The target is a PaaI family thioesterase from Roseobacteraceae.

Target sequence: MTPFEFAQTVFDAQPFTRDLGAELLEASADGVVVALDLAPRHLQQHGIVHGGVLSAMADIALAFAGGLAMGSDAVTSEFKINYIRPVTGAGLLVRAEALGVTKRQAVVQARVFAGEALCCVAQGTIIRV

Starting binder sequence: MTREENKQFYLRNAGKALAIWREFRPLKEAAAKLGFKMRVRVYPEDGEFAVEIRIRPLSEEEQ

Structure prediction before any mutation:
Amino acid sequence: MTPFEFAQTVFDAQPFTRDLGAELLEASADGVVVALDLAPRHLQQHGIVHGGVLSAMADIALAFAGGLAMGSDAVTSEFKINYIRPVTGAGLLVRAEALGVTKRQAVVQARVFAGEALCCVAQGTIIRV
Amino acid sequence: MTREENKQFYLRNAGKALAIWREFRPLKEAAAKLGFKMRVRVYPEDGEFAVEIRIRPLSEEEQ
């Protein structure tokens, strides 16, 4: 079973991620890509994408990238996100990659794109379970 | 092509990959009407975009 196939199995088993509508596009020890087709339920009261949707996309990508880099089941310990610009586009793509890996943790960075525009950067610590 | 070069190629084309991936929505909806979950990957490979499609039956939760 490829790293992508294992990651897809875990991804599919997450009720929150399914309800969000996120999809896994690529996964390996080198990083992950997650996409979201935006819907009205993802918007805040003024019609821009809710910050919680952006942070959820980042967290999902960070956790999967960290877990694949360590070769282990993993959870997010913490992350910081910077919201660079508001999002009004039709879709999101986030790419995450590990910056430093030990047996028990990974430091991971994620970039969230709306079309070609970088709209968020996040960094966090993913830990082995 | 090196891993770093492939990564930079993907990042430069992230918006295009996202746009192509979104065009599969009508097919995903058609598959769901027939009781199937369609998964679409779009990724760059050696100067091309590769597309992989997989179709499985919907689970009880998805119905």

All structures and effects described here are computed, with no laboratory measurement behind them.

## Variant 1

After Lys7→Arg + Trp21→His, the binder is predicted to lose affinity relative to the parent sequence (the best design so far, here the start). In the binder's first helix, Lys7 pairs with target Glu97, while Trp21 covers target Glu23, Leu25, Ala35, Leu36 and Asp37. The smaller histidine may cover this patch poorly, but the variant has no reliable modelled pose to confirm it.

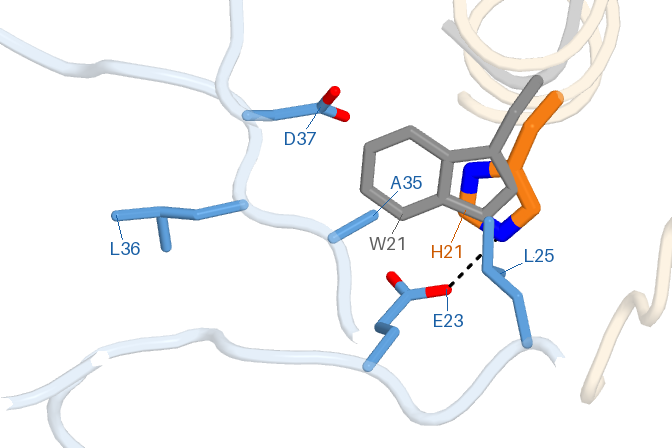
Trp21→His near target Glu23, Leu25, Ala35, Leu36 and Asp37, with the old side chain gray, the new one orange and target residues blue. Here and below, any dashes link polar atoms that lie close in one sampled model; a bond that most other predictions lack is treated as absent in the text.

## Variant 2

The binding prediction for Arg39→Val is a large gain. This position in the binder's first strand trades a salt bridge with target Asp12 for packing against target Phe4 and Gln8, and binder Lys37 takes over the bridge. A compact, strand-favoring hydrophobic residue probably suits the site better than a long charged one. The substitution is carried forward.

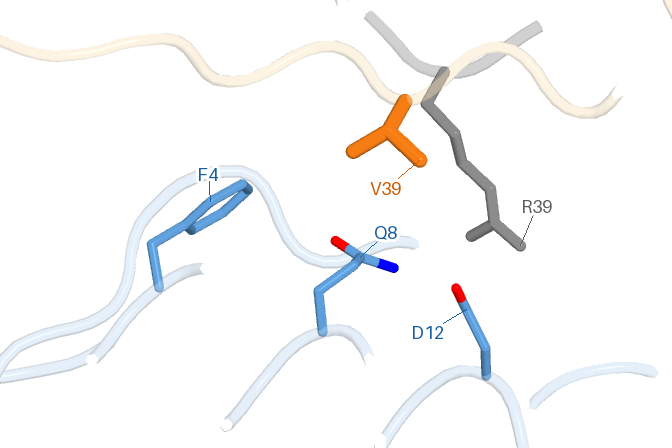
Arg39→Val beside target Phe4, Gln8 and Asp12.

## Variant 3

The model suggests that Glu61→Ala leaves affinity about where it was. Glu61, in the binder's C-terminal loop, only grazes target Arg18, and alanine hydrogen-bonds to that residue through its backbone. The acidic side chain appears dispensable, but the parent sequence is retained.

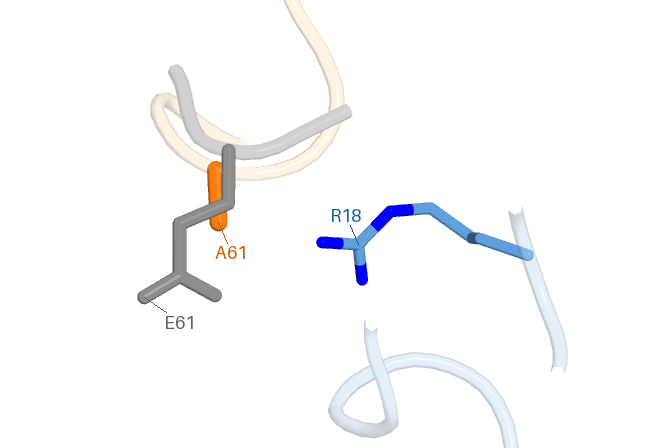
Glu61→Ala beside target Arg18.

## Variant 4

Under Lys7→Phe + Lys16→Met, predicted affinity falls sharply. Binder Lys16 hardly reaches target Glu116, whereas Lys7 lies against target Arg95 and pairs with Glu97. Phenylalanine cannot supply that charge, a plausible cause, although the variant's pose is too uncertain to interpret. Neither substitution is kept.

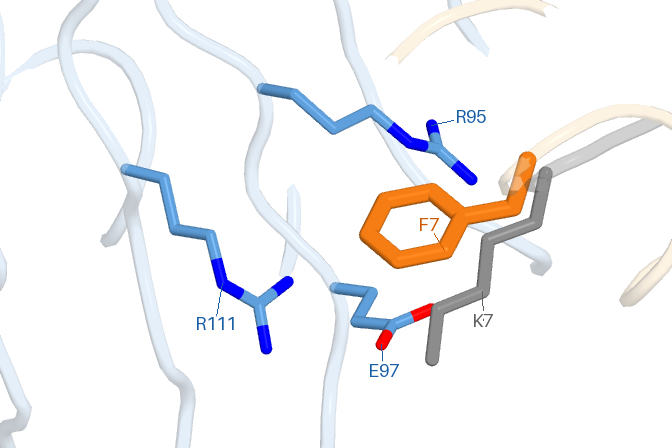
Lys7→Phe near target Arg95, Glu97 and Arg111.

## Variant 5

After Asn13→Asp + Glu62→Val, the binder is expected to show a large loss in affinity. Helix position 13 makes no stable target contact in either form. In the loop, Glu62 rests on target Arg18, near the like-charged Asp12, while valine only brushes target Ala13. Binder Trp21 also loses its hydrogen bond to target Glu23. The contacts single out neither substitution, and both are dropped.

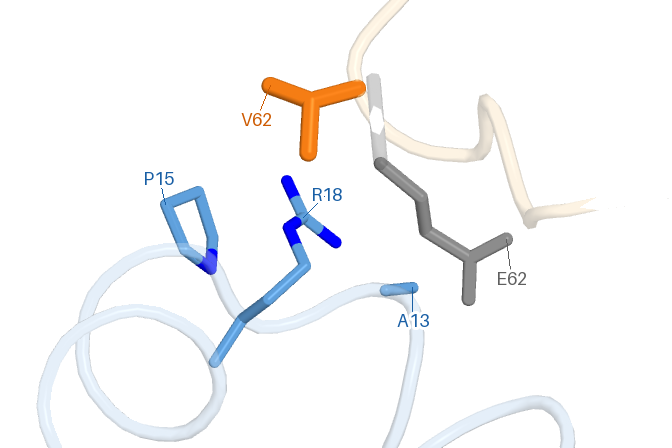
Glu62→Val near target Ala13, Pro15 and Arg18, with the old binder overlaid on the new pose.

## Variant 6

The computed binding call for Arg12→Lys + Val42→Phe is a loss. Binder position 12 gives up only a marginal contact with target Glu116, and Phe42 keeps valine's packing and backbone hydrogen bond with target Leu25. However, the pose shifts, and binder Arg3 leaves target Asp30. The bulkier ring may cause the shift, but the pair is tested, and discarded, together.

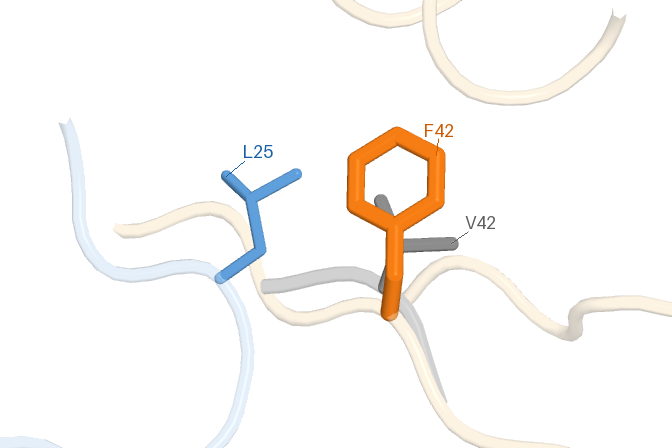
Val42→Phe beside target Leu25.

## Variant 7

The model suggests that Arg12→Phe leaves affinity essentially unchanged. Arginine scarcely meets target Glu116 and phenylalanine finds no lasting partner, consistent with a peripheral helix position. Binder Arg3 switches its salt bridge from target Asp30 to Glu97 without net benefit, and the parent sequence stands.

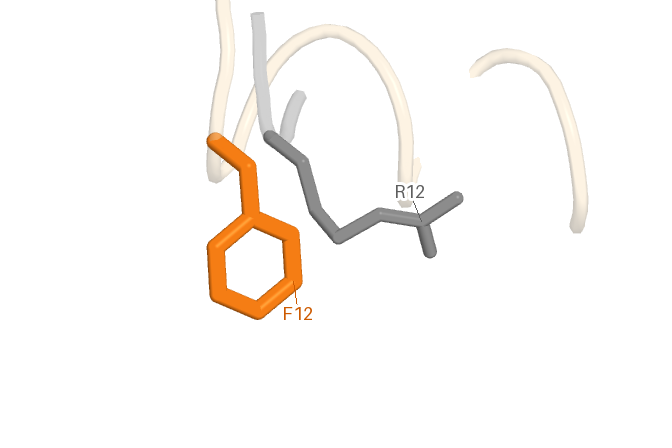
Arg12→Phe, with no target residue close enough to be drawn.

## Variant 8

Under Arg3→Lys + Asn6→Leu, predicted affinity goes up. At the start of the helix, Lys3 still packs against target Asp30 but replaces the salt bridge there with a hydrogen bond to the backbone of target Ala98. Leu6 lightly touches target Asp30 and Arg95, where asparagine had no stable contact. Binder Lys7 moves from target Glu97 to Arg111. The new hydrogen bond or the added nonpolar surface could explain the gain, and both substitutions are carried forward.

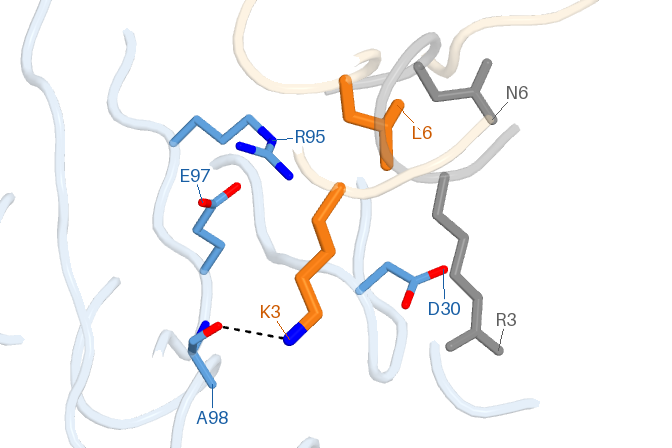
Arg3→Lys + Asn6→Leu near target Asp30, Arg95, Glu97 and Ala98, with the old binder overlaid on the new pose.

## Variant 9

After Lys7→Ser + Leu18→Val + Trp21→His, the binder is predicted to lose much of its affinity. Each helix side chain shrinks. Ser7 barely reaches target Arg111, Val18 loses target Leu93, and His21 keeps target Glu23 and Leu25 but releases Ala35, Leu36 and Asp37. Reduced coverage of the target's strands is the likely cost, and none is kept.

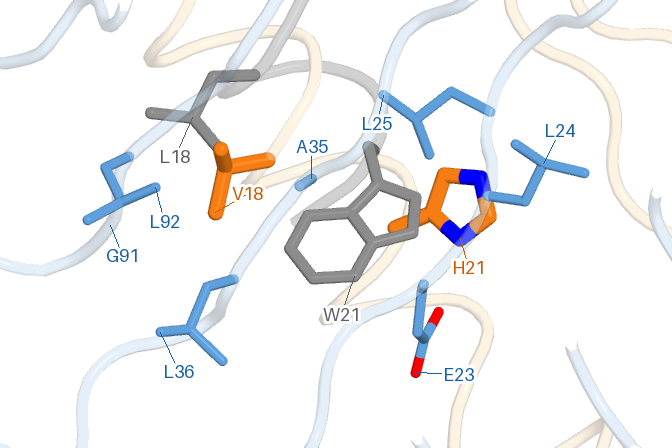
Trp21→His + Leu18→Val near target Glu23, Leu25, Ala35, Leu36, Gly91 and Leu92.

## Variant 10

The binding prediction for Glu61→Ala, now on the newer parent sequence, is no change. Here Glu61 forms a salt bridge with target Arg18, which alanine only skims. The pair seems to contribute little, perhaps because it lies on a flexible tail. Glu61 stays.

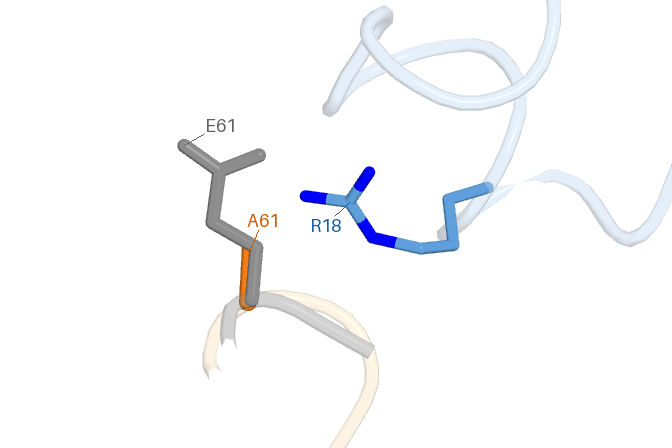
Glu61→Ala beside target Arg18.

## Variant 11

The model suggests that Lys7→Arg + Lys28→Arg + Val42→Ile leaves affinity higher than before. Arg7 restores the salt bridge to target Glu97 while remaining near Arg111. Further along the helix, Arg28 bridges both target Glu23 and Asp37, where lysine reached only Glu23. Ile42 preserves the backbone hydrogen bond with target Leu25. Arginine's longer reach and broad charged group plausibly help, though no substitution is isolated. All three are carried forward, and this result points to His21 as the likelier liability in variant 1.

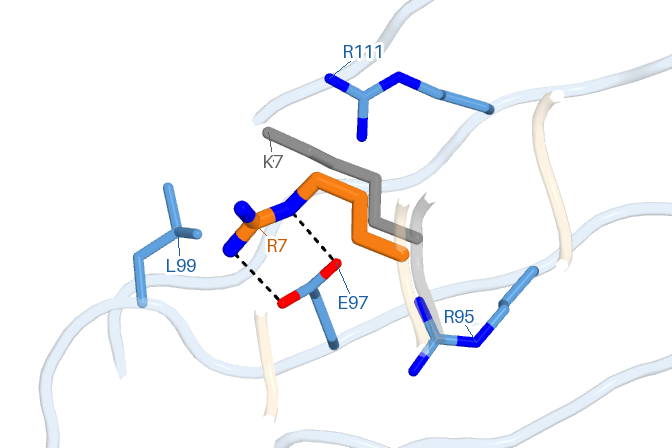
Lys7→Arg near target Arg95, Glu97, Leu99 and Arg111.

## Variant 12

Under Arg41→Ile + Tyr43→Asp, computed affinity drops steeply. Both binder strand positions face target Glu26. Ile41 still packs against target Phe4 but loses the salt bridge to Glu26, and Asp43 replaces tyrosine's packing with a nearby negative charge. Attraction probably turns to repulsion, and the pair is discarded.

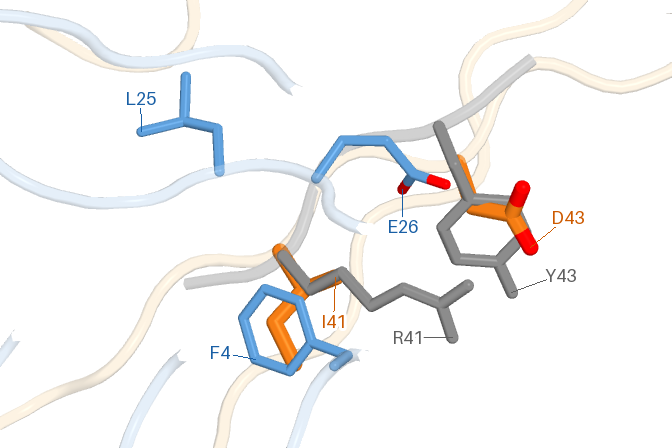
Arg41→Ile + Tyr43→Asp near target Phe4, Leu25 and Glu26.

## Variant 13

After Leu6→Trp + Gly15→Arg + Arg41→Trp, the binder is expected to bind far more weakly. Trp6 spreads from target Arg95 onto Gly31, Val32 and Val33, and Arg15 presses against target Gly115 and Glu116. Trp41 exchanges the salt bridge with target Glu26 for packing and a hydrogen bond. Elsewhere, binder Arg28 loses its bridge to target Glu23. The added bulk may disturb such pairings despite making new contacts, and the parent sequence is retained.

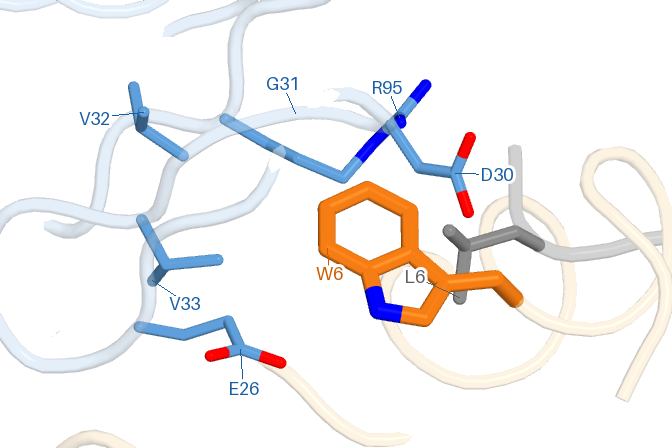
Leu6→Trp near target Glu26, Asp30, Gly31, Val32, Val33 and Arg95.

## Variant 14

The predicted binding call for Arg28→Leu + Lys37→Ser is a large loss. In the parent sequence, Arg28 pairs with target Glu23 and Asp37, and strand residue Lys37 with target Asp12 and Glu23. Neutral replacements presumably leave these acids without those partners, although no dependable pose emerges. Neither is kept.

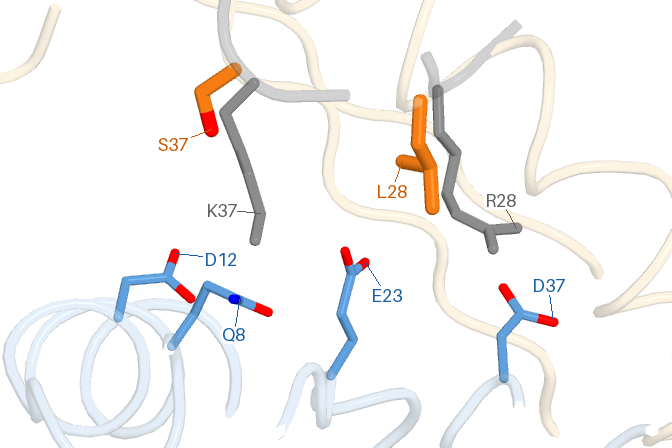
Lys37→Ser + Arg28→Leu near target Gln8, Asp12, Glu23 and Asp37, with the variant overlaid on the earlier design's pose.

## Variant 15

The model suggests that Leu6→Lys + Arg41→Met leaves affinity lower than before. Met41 keeps the packing against target Phe4, while the salt bridge to target Glu26 passes to Lys6, which gives up leucine's contact with target Arg95. The relocated charge apparently fails to compensate, and both substitutions are dropped.

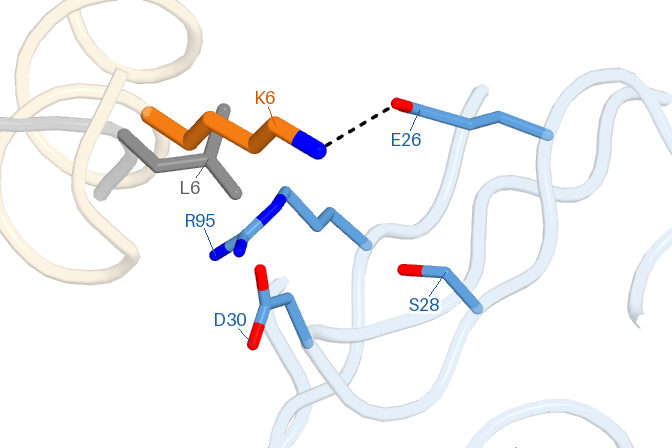
Leu6→Lys near target Glu26, Ser28, Asp30 and Arg95.

## Variant 16

Under Arg7→Met + Val40→Ala + Ile42→Thr, predicted affinity goes down markedly. Met7 packs against target Arg111 but cannot pair with Glu97. In the binder's strand, Ala40 remains marginal to target Leu25, and Thr42 keeps the backbone hydrogen bond to it. Binder Arg25 and Arg28 lose bridges to target Asp37 and Glu23, respectively. Lost charge pairing and a less hydrophobic strand may both contribute, and the parent sequence stands.

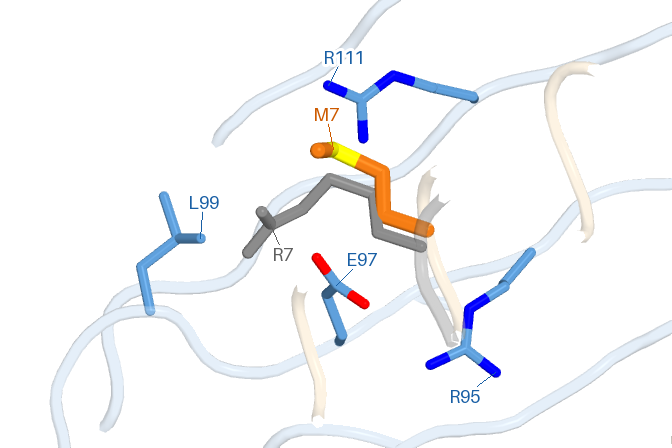
Arg7→Met near target Arg95, Glu97, Leu99 and Arg111.

## Variant 17

After Leu6→Pro + Arg25→Leu + Glu61→Ala, the binder is predicted to show a large loss in affinity. Pro6 leaves target Arg95 and may distort the helix, while Leu25 of the binder touches target Asp37 without arginine's salt bridge. Ala61 loses a backbone hydrogen bond to target Arg18, but its earlier neutrality makes the helix substitutions the likelier causes. None is kept.

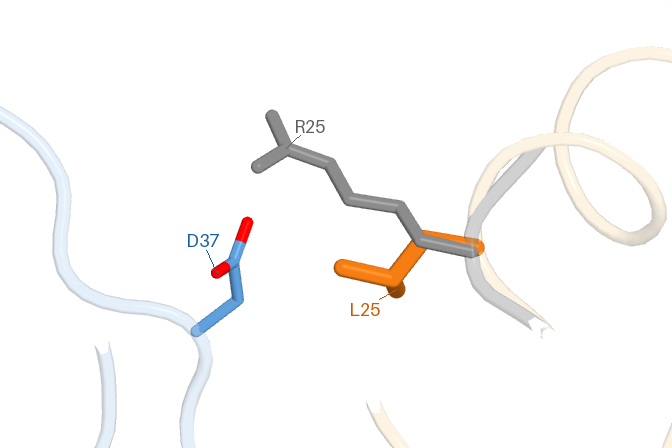
Arg25→Leu beside target Asp37.

## Final design and target preferences

The best design is variant 11, predicted to bind far better than the start. It carries Arg3→Lys + Asn6→Leu + Lys7→Arg + Lys28→Arg + Arg39→Val + Val42→Ile.

Final binder sequence: MTKEELRQFYLRNAGKALAIWREFRPLREAAAKLGFKMVVRIYPEDGEFAVEIRIRPLSEEEQ

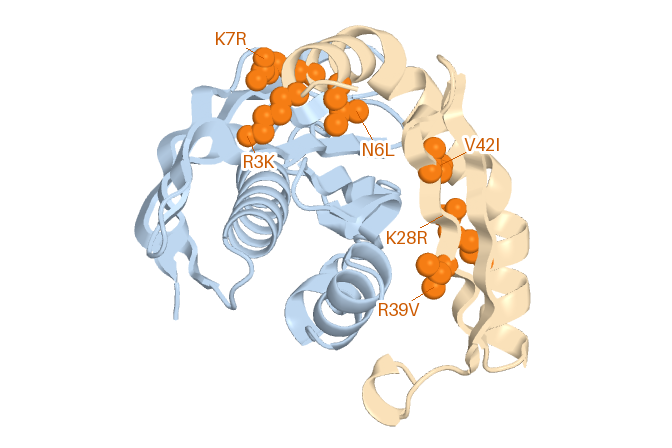
The final complex, with the target pale blue, the binder pale orange and side chains that differ from the start as orange spheres.

The predictions favor a nonpolar contact surface bordered by positive charge. The binder's helix supplies Trp21 over target Leu25 and Ala35, Leu18 against target Gly91 to Leu93, and Tyr10 and Leu6 against target Arg95. Its strand supplies a backbone hydrogen bond from position 42 to target Leu25, and a compact hydrophobic residue at 39 against target Phe4 and Gln8. Val39 is the only gain traced to a single substitution.

The target's acids favor basic binder partners: Arg7 for Glu97, Arg22, Arg25 and Arg28 for Asp37, Arg28 and Lys37 for Glu23, Lys37 and Arg56 for Asp12, and Arg41 for Glu26. Binder positions 12 and 61 tolerate the substitutions tested alone. Though the evidence comes from combined substitutions, the predictions disfavor neutralizing the basic residues at 7, 25, 28, 37 and 41, shrinking Leu18 or Trp21, placing an acid beside target Glu26, putting proline in the helix, or adding bulk at 6, 15 and 42 on the scale of tryptophan, arginine and phenylalanine, respectively.